A phenylalanine on a helical face of the target, an archaeal HEPN domain-containing protein, sits amid aromatic and aliphatic side chains bordered by charged ones. The binder is a helical miniprotein of 82 residues. All structures and binding effects here come from computation, not experiment.

Target sequence: MAEQSQKNIEMAESFLKRAGHKLDEAKEHLKSSHYPESISASQECIELSIKAIFMLLQKEYPKKHEFKEEAFEAVLKKIPEKLKYLDFHKLYLYSKFWLSFYIVAKYGLEKIGVGPEKLFEKEEAELALKHADKCYYGASQLRNYMKHPW

Starting binder: EEEEEIDEEVFEEFKELIEELAKEVKKYGNKKGNPKYKEFGEEVYEIVEEAARDDDDKDKPRFLEAAFELLQAFLLILLEDE

Predicted complex (target, then binder):
Amino acid sequence: MAEQSQKNIEMAESFLKRAGHKLDEAKEHLKSSHYPESISASQECIELSIKAIFMLLQKEYPKKHEFKEEAFEAVLKKIPEKLKYLDFHKLYLYSKFWLSFYIVAKYGLEKIGVGPEKLFEKEEAELALKHADKCYYGASQLRNYMKHPW
Amino acid sequence: EEEEEIDEEVFEEFKELIEELAKEVKKYGNKKGNPKYKEFGEEVYEIVEEAARDDDDKDKPRFLEAAFELLQAFLLILLEDE
Repeated sequence: MAEQSQKNIEMAESFLKRAGHKLDEAKEHLKSSHYPESISASQECIELSIKAIFMLLQKEYPKKHEFKEEAFEAVLKKIPEKLKYLDFHKLYLYSKFWLSFYIVAKYGLEKIGVGPEKLFEKEEAELALKHADKCYYGASQLRNYMKHPW
Repeated sequence: EEEEEIDEEVFEEFKELIEELAKEVKKYGNKKGNPKYKEFGEEVYEIVEEAARDDDDKDKPRFLEAAFELLQAFLLILLEDE
């Protein structure tokens, strides 16, 4: 009970530490005009941030076979009122969008005749980084609230 | 042959991801009363349901094209929000 809850908080802290490193990597890649690498690091930051949110509120990250249960809807119901302004549902949409976009770019573009350079330019990298920053902030604020409510 | 195996596993995972995205965008648009998200979510849901209905290999390239166009359209919405 309390011991398991503490383990889940520690796991979320670990996810957030890694997410912070990926956010820094994305910023460095953007400065260097390495847009595909910046987007990849941003997407990793987003995913790690969402995993941390799950760990903080659901105590487990759901496996793919559990998607039918609307797992994130349960997370949304548990968001503290003081943090609802952060719009966690939208953060989840960012997560699904960037993962979908990454997969299409990696596995699908050849089959539909689209050049990858048109998908991974400065505007896309800046947007992905902005979304990664928002996801990381939201997850960090949730972690702080769970440890020390206000 | 080997390309088909990789494509099949990736395709099924991607299909599930796009289906979930469609559902969540529709829910979000309805909940917030945001016209752009609501209209987009409704369109994505219809297209995804149509593509999911068919049962043969020729639908995979068609589904990928539809998904890519939807993702590009959603990208424009997200850019406008920022």

That phenylalanine is the target's Phe97. The binder lays its first and third helices across this face, and each variant edits the working design, the best binder so far.

Glu13→Lys reverses a first-helix charge that pairs with target Lys64. The predicted takeaway is that binding deteriorates sharply. No reliable pose emerges, perhaps because two lysines now repel.

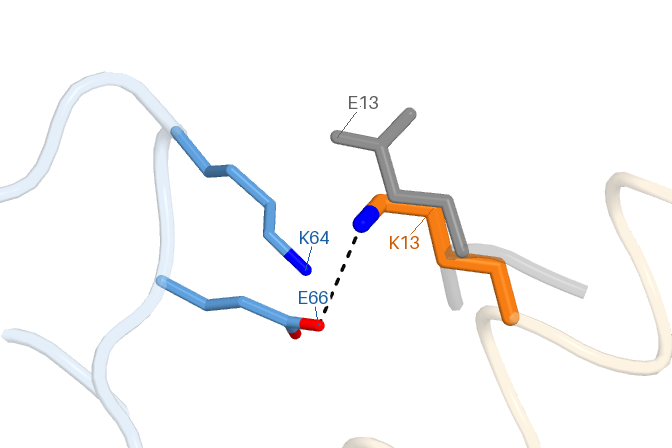
Glu13→Lys near target Lys64 and Glu66, with the old side chain gray, the new one orange and target residues blue. Here and below, any dashes link polar atoms that lie close in one sampled model; the description keeps to bonds found in a majority of the models.

Tyr28→Val + Leu71→Met changes a tyrosine that hydrogen-bonds to target Asp87 and lies against His89, Lys90 and Leu93, and a leucine nestled among target Phe97, Ser100, Phe101 and Val104. Once these edits are made, the modelled interaction is badly undermined. The pose becomes uncertain. Valine lacks tyrosine's reach and hydroxyl, but either edit could be responsible.

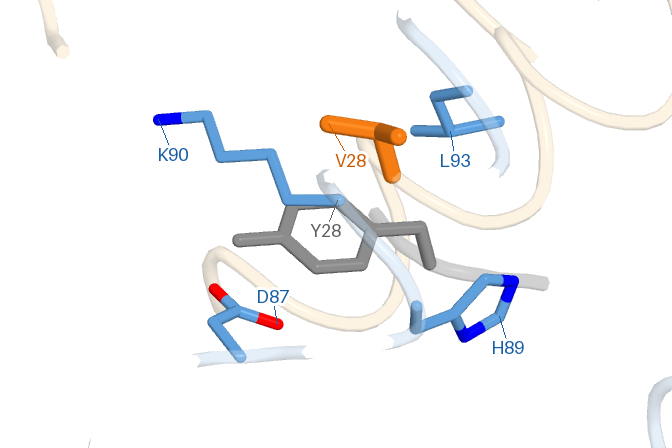
Tyr28→Val, overlaid on the earlier pose, beside target Asp87, His89, Lys90 and Leu93.

Glu65→Asp shortens a third-helix residue resting on target Ile112. With it in place, predicted binding is weaker. Aspartate seems too short to hold that contact, which passes to binder Leu64.

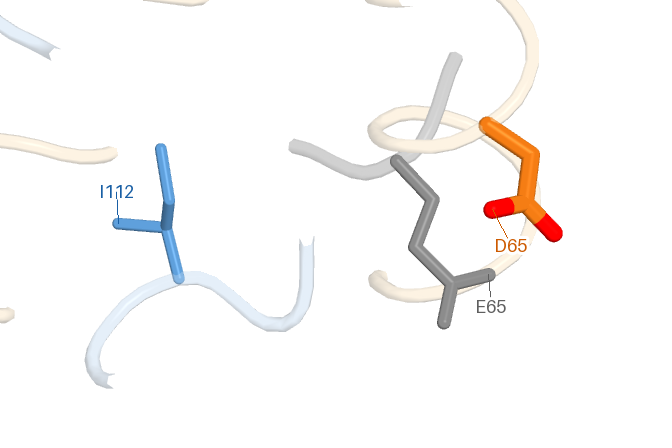
Glu65→Asp beside target Ile112.

Leu21→Val + Leu79→Ile alters leucines touching target Lys96 and Leu127, respectively. The short version: likely worse binding. Both contacts survive, so the cost may come from branching near the backbone, which suits helices less well.

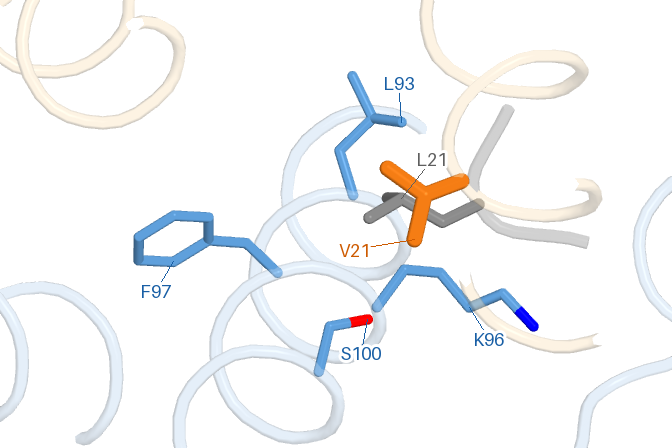
Leu21→Val among target Leu93, Lys96, Phe97 and Ser100.

Leu21→Asn + Val25→Met replaces neighbouring first-helix residues that meet target Lys96 and Leu93. The predicted affinity trails the working design's by far. No dependable pose is found; a polar amide on a greasy patch or crowding by methionine could explain it.

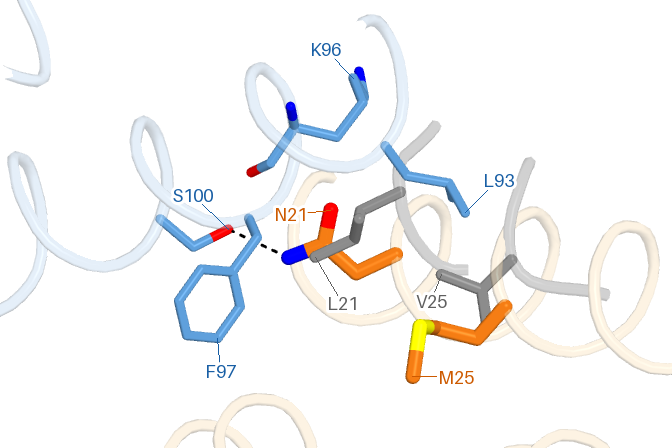
Leu21→Asn + Val25→Met near target Leu93, Lys96, Phe97 and Ser100.

Leu76→His changes a third-helix residue with no lasting target contact. Here the computed binding improves, and this becomes the working design. Histidine makes no lasting contact either, and binder Glu13 loses its salt bridge to target Lys64, so the contacts do not explain the gain.

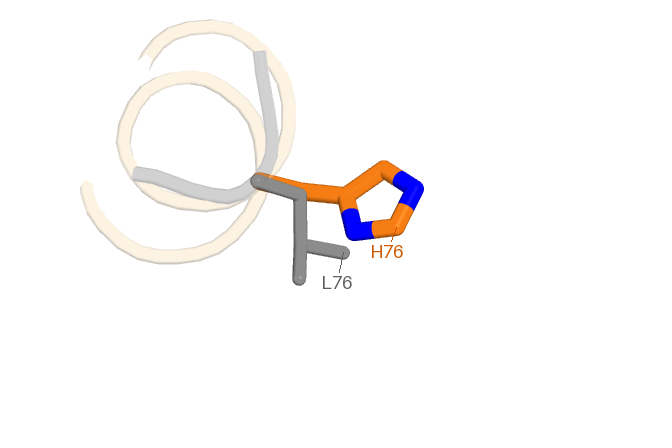
Leu76→His, with no target residue near enough to draw.

Asp7→Met + Val10→Ile edits a loop residue that grazes target Tyr107 and a helix residue that leans on it. With both made, the predicted interaction is severely weakened. Met7 reaches target Lys111 and Ile10 keeps Tyr107, but binder Leu17 leaves target Lys96 and Ser100. Losing an aspartate that could stabilize the start of the helix may matter.

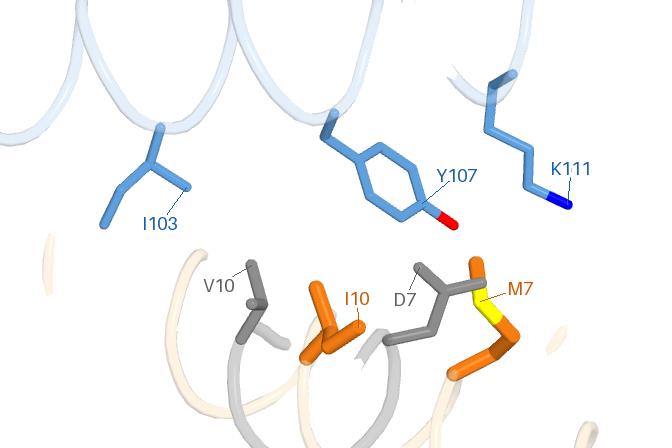
Asp7→Met + Val10→Ile near target Ile103, Tyr107 and Lys111.

Val25→Ala + Gln72→Lys trims a contact with target Leu93 and replaces a third-helix glutamine that has no stable partner. Modelled binding is stronger with this pair, and both edits are kept. Ala25 only brushes Leu93, while Lys72 lies against target Phe101, and binder Lys23 gains a salt bridge to target Glu69. Lysine's long stem plausibly suits the aromatic ring, with acidic target Glu124 nearby, though neither edit is tested alone.

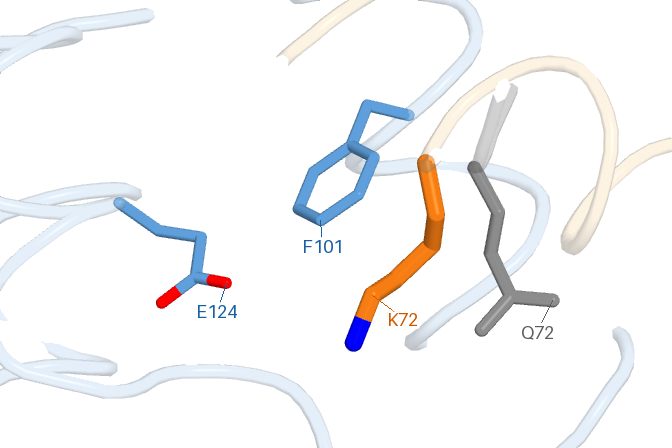
Gln72→Lys beside target Phe101 and Glu124.

Tyr37→Trp enlarges a second-helix residue touching target Leu93. In short, expect much worse binding. Tryptophan keeps Leu93, but binder Leu17 loses target Ser100, and binder Glu82 loses target Tyr94 and Leu127. The larger ring may disturb how the helices sit.

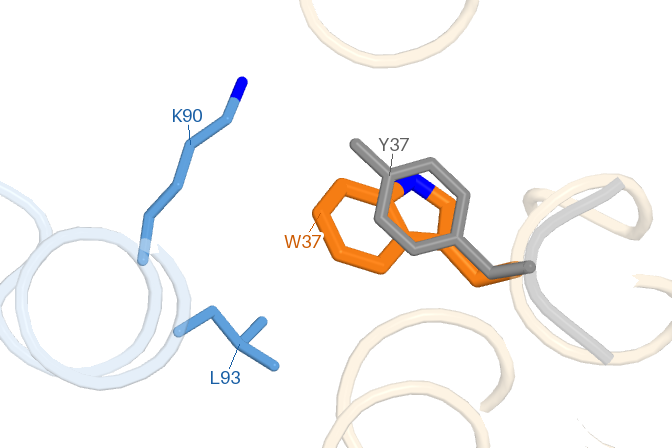
Tyr37→Trp beside target Lys90 and Leu93.

Leu21→Ala + Phe74→His changes two residues that meet target Phe97, the leucine also touching Leu93 and Lys96. The computed affinity falls far below the working design's. No convincing pose remains, probably because both edits strip hydrophobic cover from Phe97.

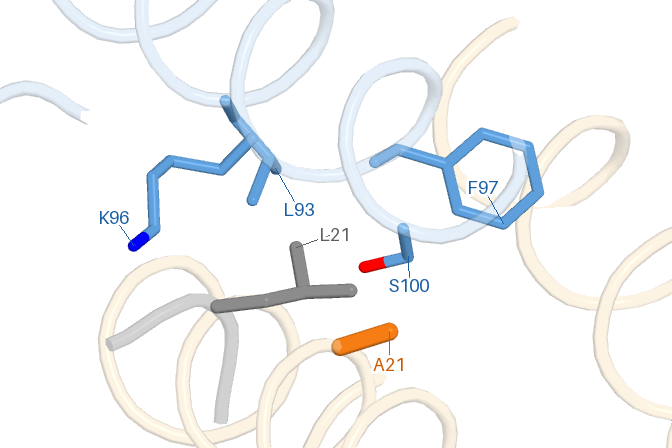
Leu21→Ala among target Leu93, Lys96, Phe97 and Ser100.

Glu24→Leu + Leu71→Met replaces a glutamate that hydrogen-bonds to target His89, touches Tyr92 and sits near like-charged Glu69, plus the leucine beside target Phe97. The upshot is poorer predicted binding. Leu24 covers target Tyr92, Leu93 and Lys96 but gives up the hydrogen bond, Met71 loses target Val104, and the Lys23 salt bridge disappears. The added packing apparently cannot repay these losses.

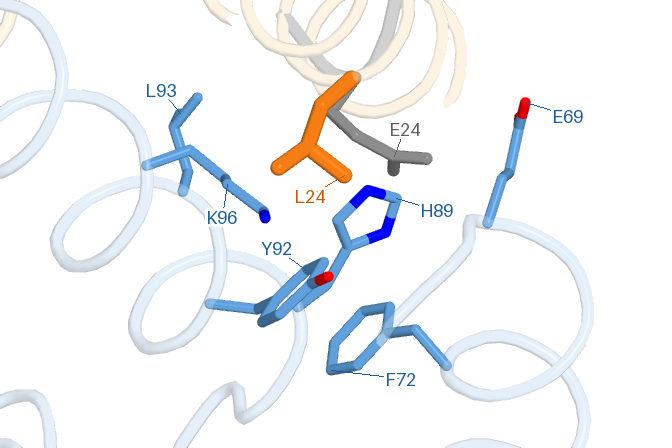
Glu24→Leu near target Glu69, His89, Tyr92, Leu93 and Lys96.

Ile18→Met + Glu20→Ala changes first-helix residues that skim target Ser100 and press against target Glu69, respectively. Once they are made, the modelled interaction is strengthened, and both carry forward. The new side chains touch the target only lightly, while binder Phe14 moves onto target Tyr107 and Gly108, and binder Leu17 gains a backbone hydrogen bond with target Ser100. Removing an acid beside Glu69 may help, as may the reseated helix.

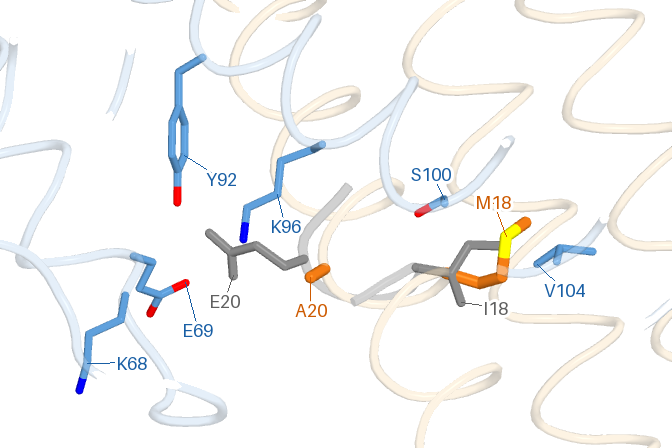
Ile18→Met + Glu20→Ala near target Glu69, Lys96, Ser100 and Val104.

Phe68→Ile + Glu82→Asp shrinks a third-helix ring touching target Phe101, Val104, Ala105, Leu109 and Leu119, and the terminal acid, which hydrogen-bonds to target Tyr94 and His131 and pairs with Lys130 and Lys134. With these in place, predicted binding is weaker. Ile68 retains only Ala105 and Leu119, and Asp82 keeps the hydrogen bonds but trades its lysine partners for target Lys90. Both side chains may be too short.

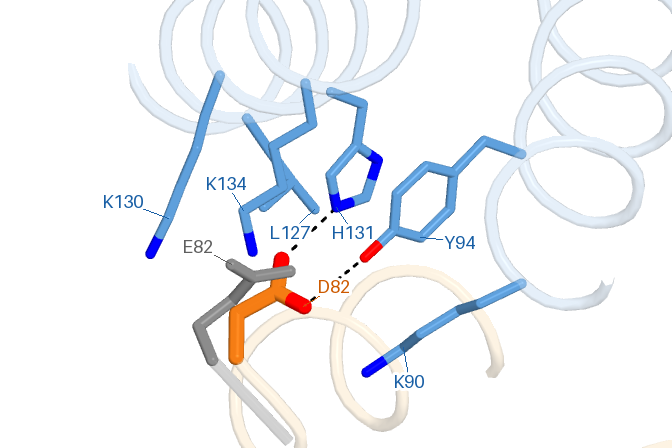
Glu82→Asp among target Lys90, Tyr94, Lys130, His131 and Lys134.

Lys31→Ile replaces a first-helix residue that hydrogen-bonds to target His89. The short version: probably worse binding. Isoleucine scarcely reaches His89 and cannot form that bond, a likely source of the loss.

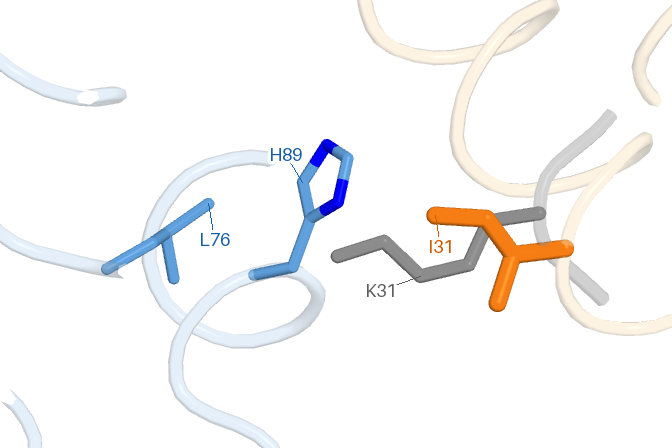
Lys31→Ile near target Leu76 and His89.

Tyr28→Val + Glu82→Asp shortens both the tyrosine bonded to target Asp87 and the acid paired with target Lys130 and Lys134. The expected affinity trails that of the working design. The pose shifts, with Val28 keeping only target His89 and Leu93, and Asp82 only His131. Weakened polar anchoring is a plausible cause.

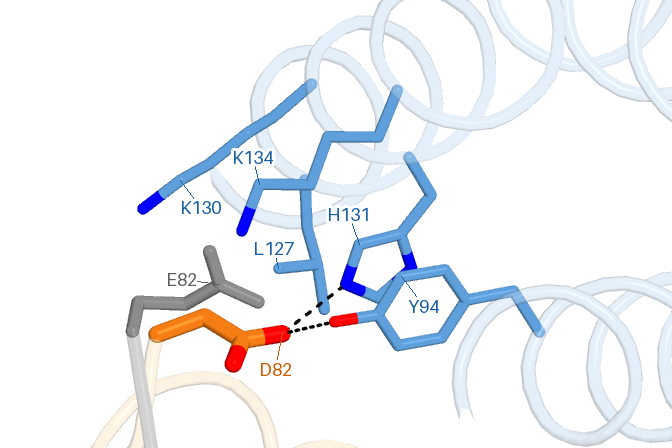
Glu82→Asp near target Tyr94, Lys130, His131 and Lys134.

Phe11→Leu + Leu71→Met changes a first-helix residue with no persistent target contact and the leucine spanning target Phe97 to Val104. The takeaway is a steep drop in computed binding. Leu11 stays off the target, and Met71 again loses Val104. Methionine may fit poorly, or Phe11 may support the binder's own fold.

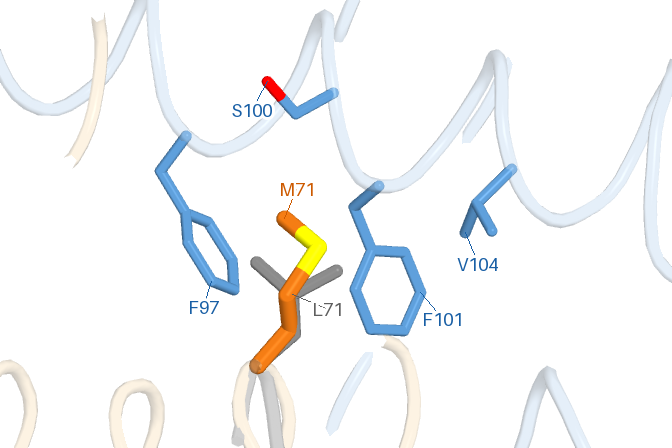
Leu71→Met among target Phe97, Ser100, Phe101 and Val104.

Val10→Ile enlarges a residue that by now has no regular contact with the target. Once it is made, the predicted interaction is about the same, and valine stays. Isoleucine also remains clear of the target. This points toward Asp7→Met as the costly half of the earlier pair, although the binder has since changed.

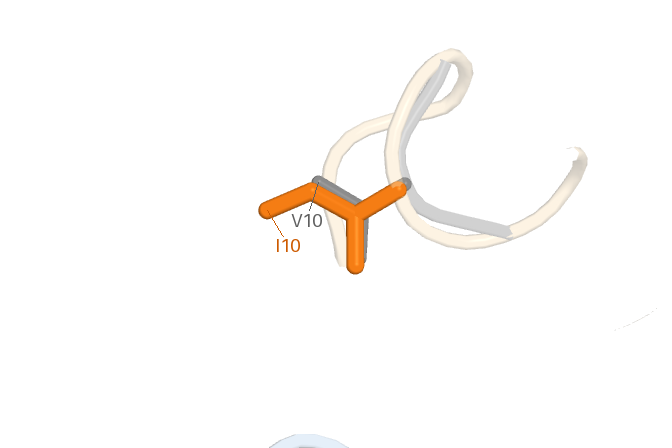
Val10→Ile, with no target residue close enough to show.

His76→Phe replaces a residue in glancing contact with target Glu123. With phenylalanine in place, modelled binding is weaker. Even that light contact fades. Since leucine also fares worse than histidine, this position may prefer a polar side chain.

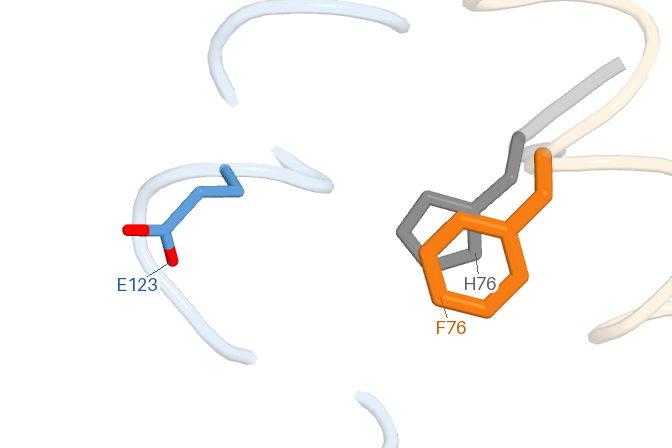
His76→Phe near target Glu123.

The best design overall carries Ile18→Met + Glu20→Ala + Val25→Ala + Gln72→Lys + Leu76→His. It is predicted to bind far better than the starting binder, with a confidently modelled interface.

Final binder: EEEEEIDEEVFEEFKELMEALAKEAKKYGNKKGNPKYKEFGEEVYEIVEEAARDDDDKDKPRFLEAAFELLKAFLHILLEDE

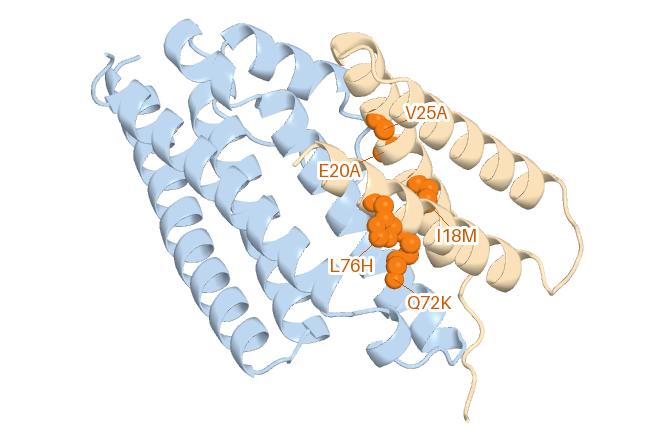
The final complex, with the target pale blue, the binder pale orange and side chains that differ from the start as orange spheres.

The predictions favor a full hydrophobic cover over target Phe97, supplied by binder Leu21, Leu71, Phe74, Leu75 and Leu78, with the broad ring of Phe68 over the neighbouring Phe101 patch. Every variant that changes position 21, 68, 71 or 74 fares worse, although each carries a second edit.

Around that core, the predictions favor long side chains with polar tips: binder Tyr28 for target Asp87, Glu24 and Lys31 for target His89, Lys72 across target Phe101 to a salt bridge with Glu124, and Glu82 for target Lys130 and Lys134. They also favor histidine at binder position 76 and, as parts of paired edits, methionine at 18 and alanine at 20 and 25. They argue against a positive charge facing target Lys64, tryptophan at binder position 37, shortening binder Glu65, and trading hydrogen bonds at the rim for hydrophobic bulk.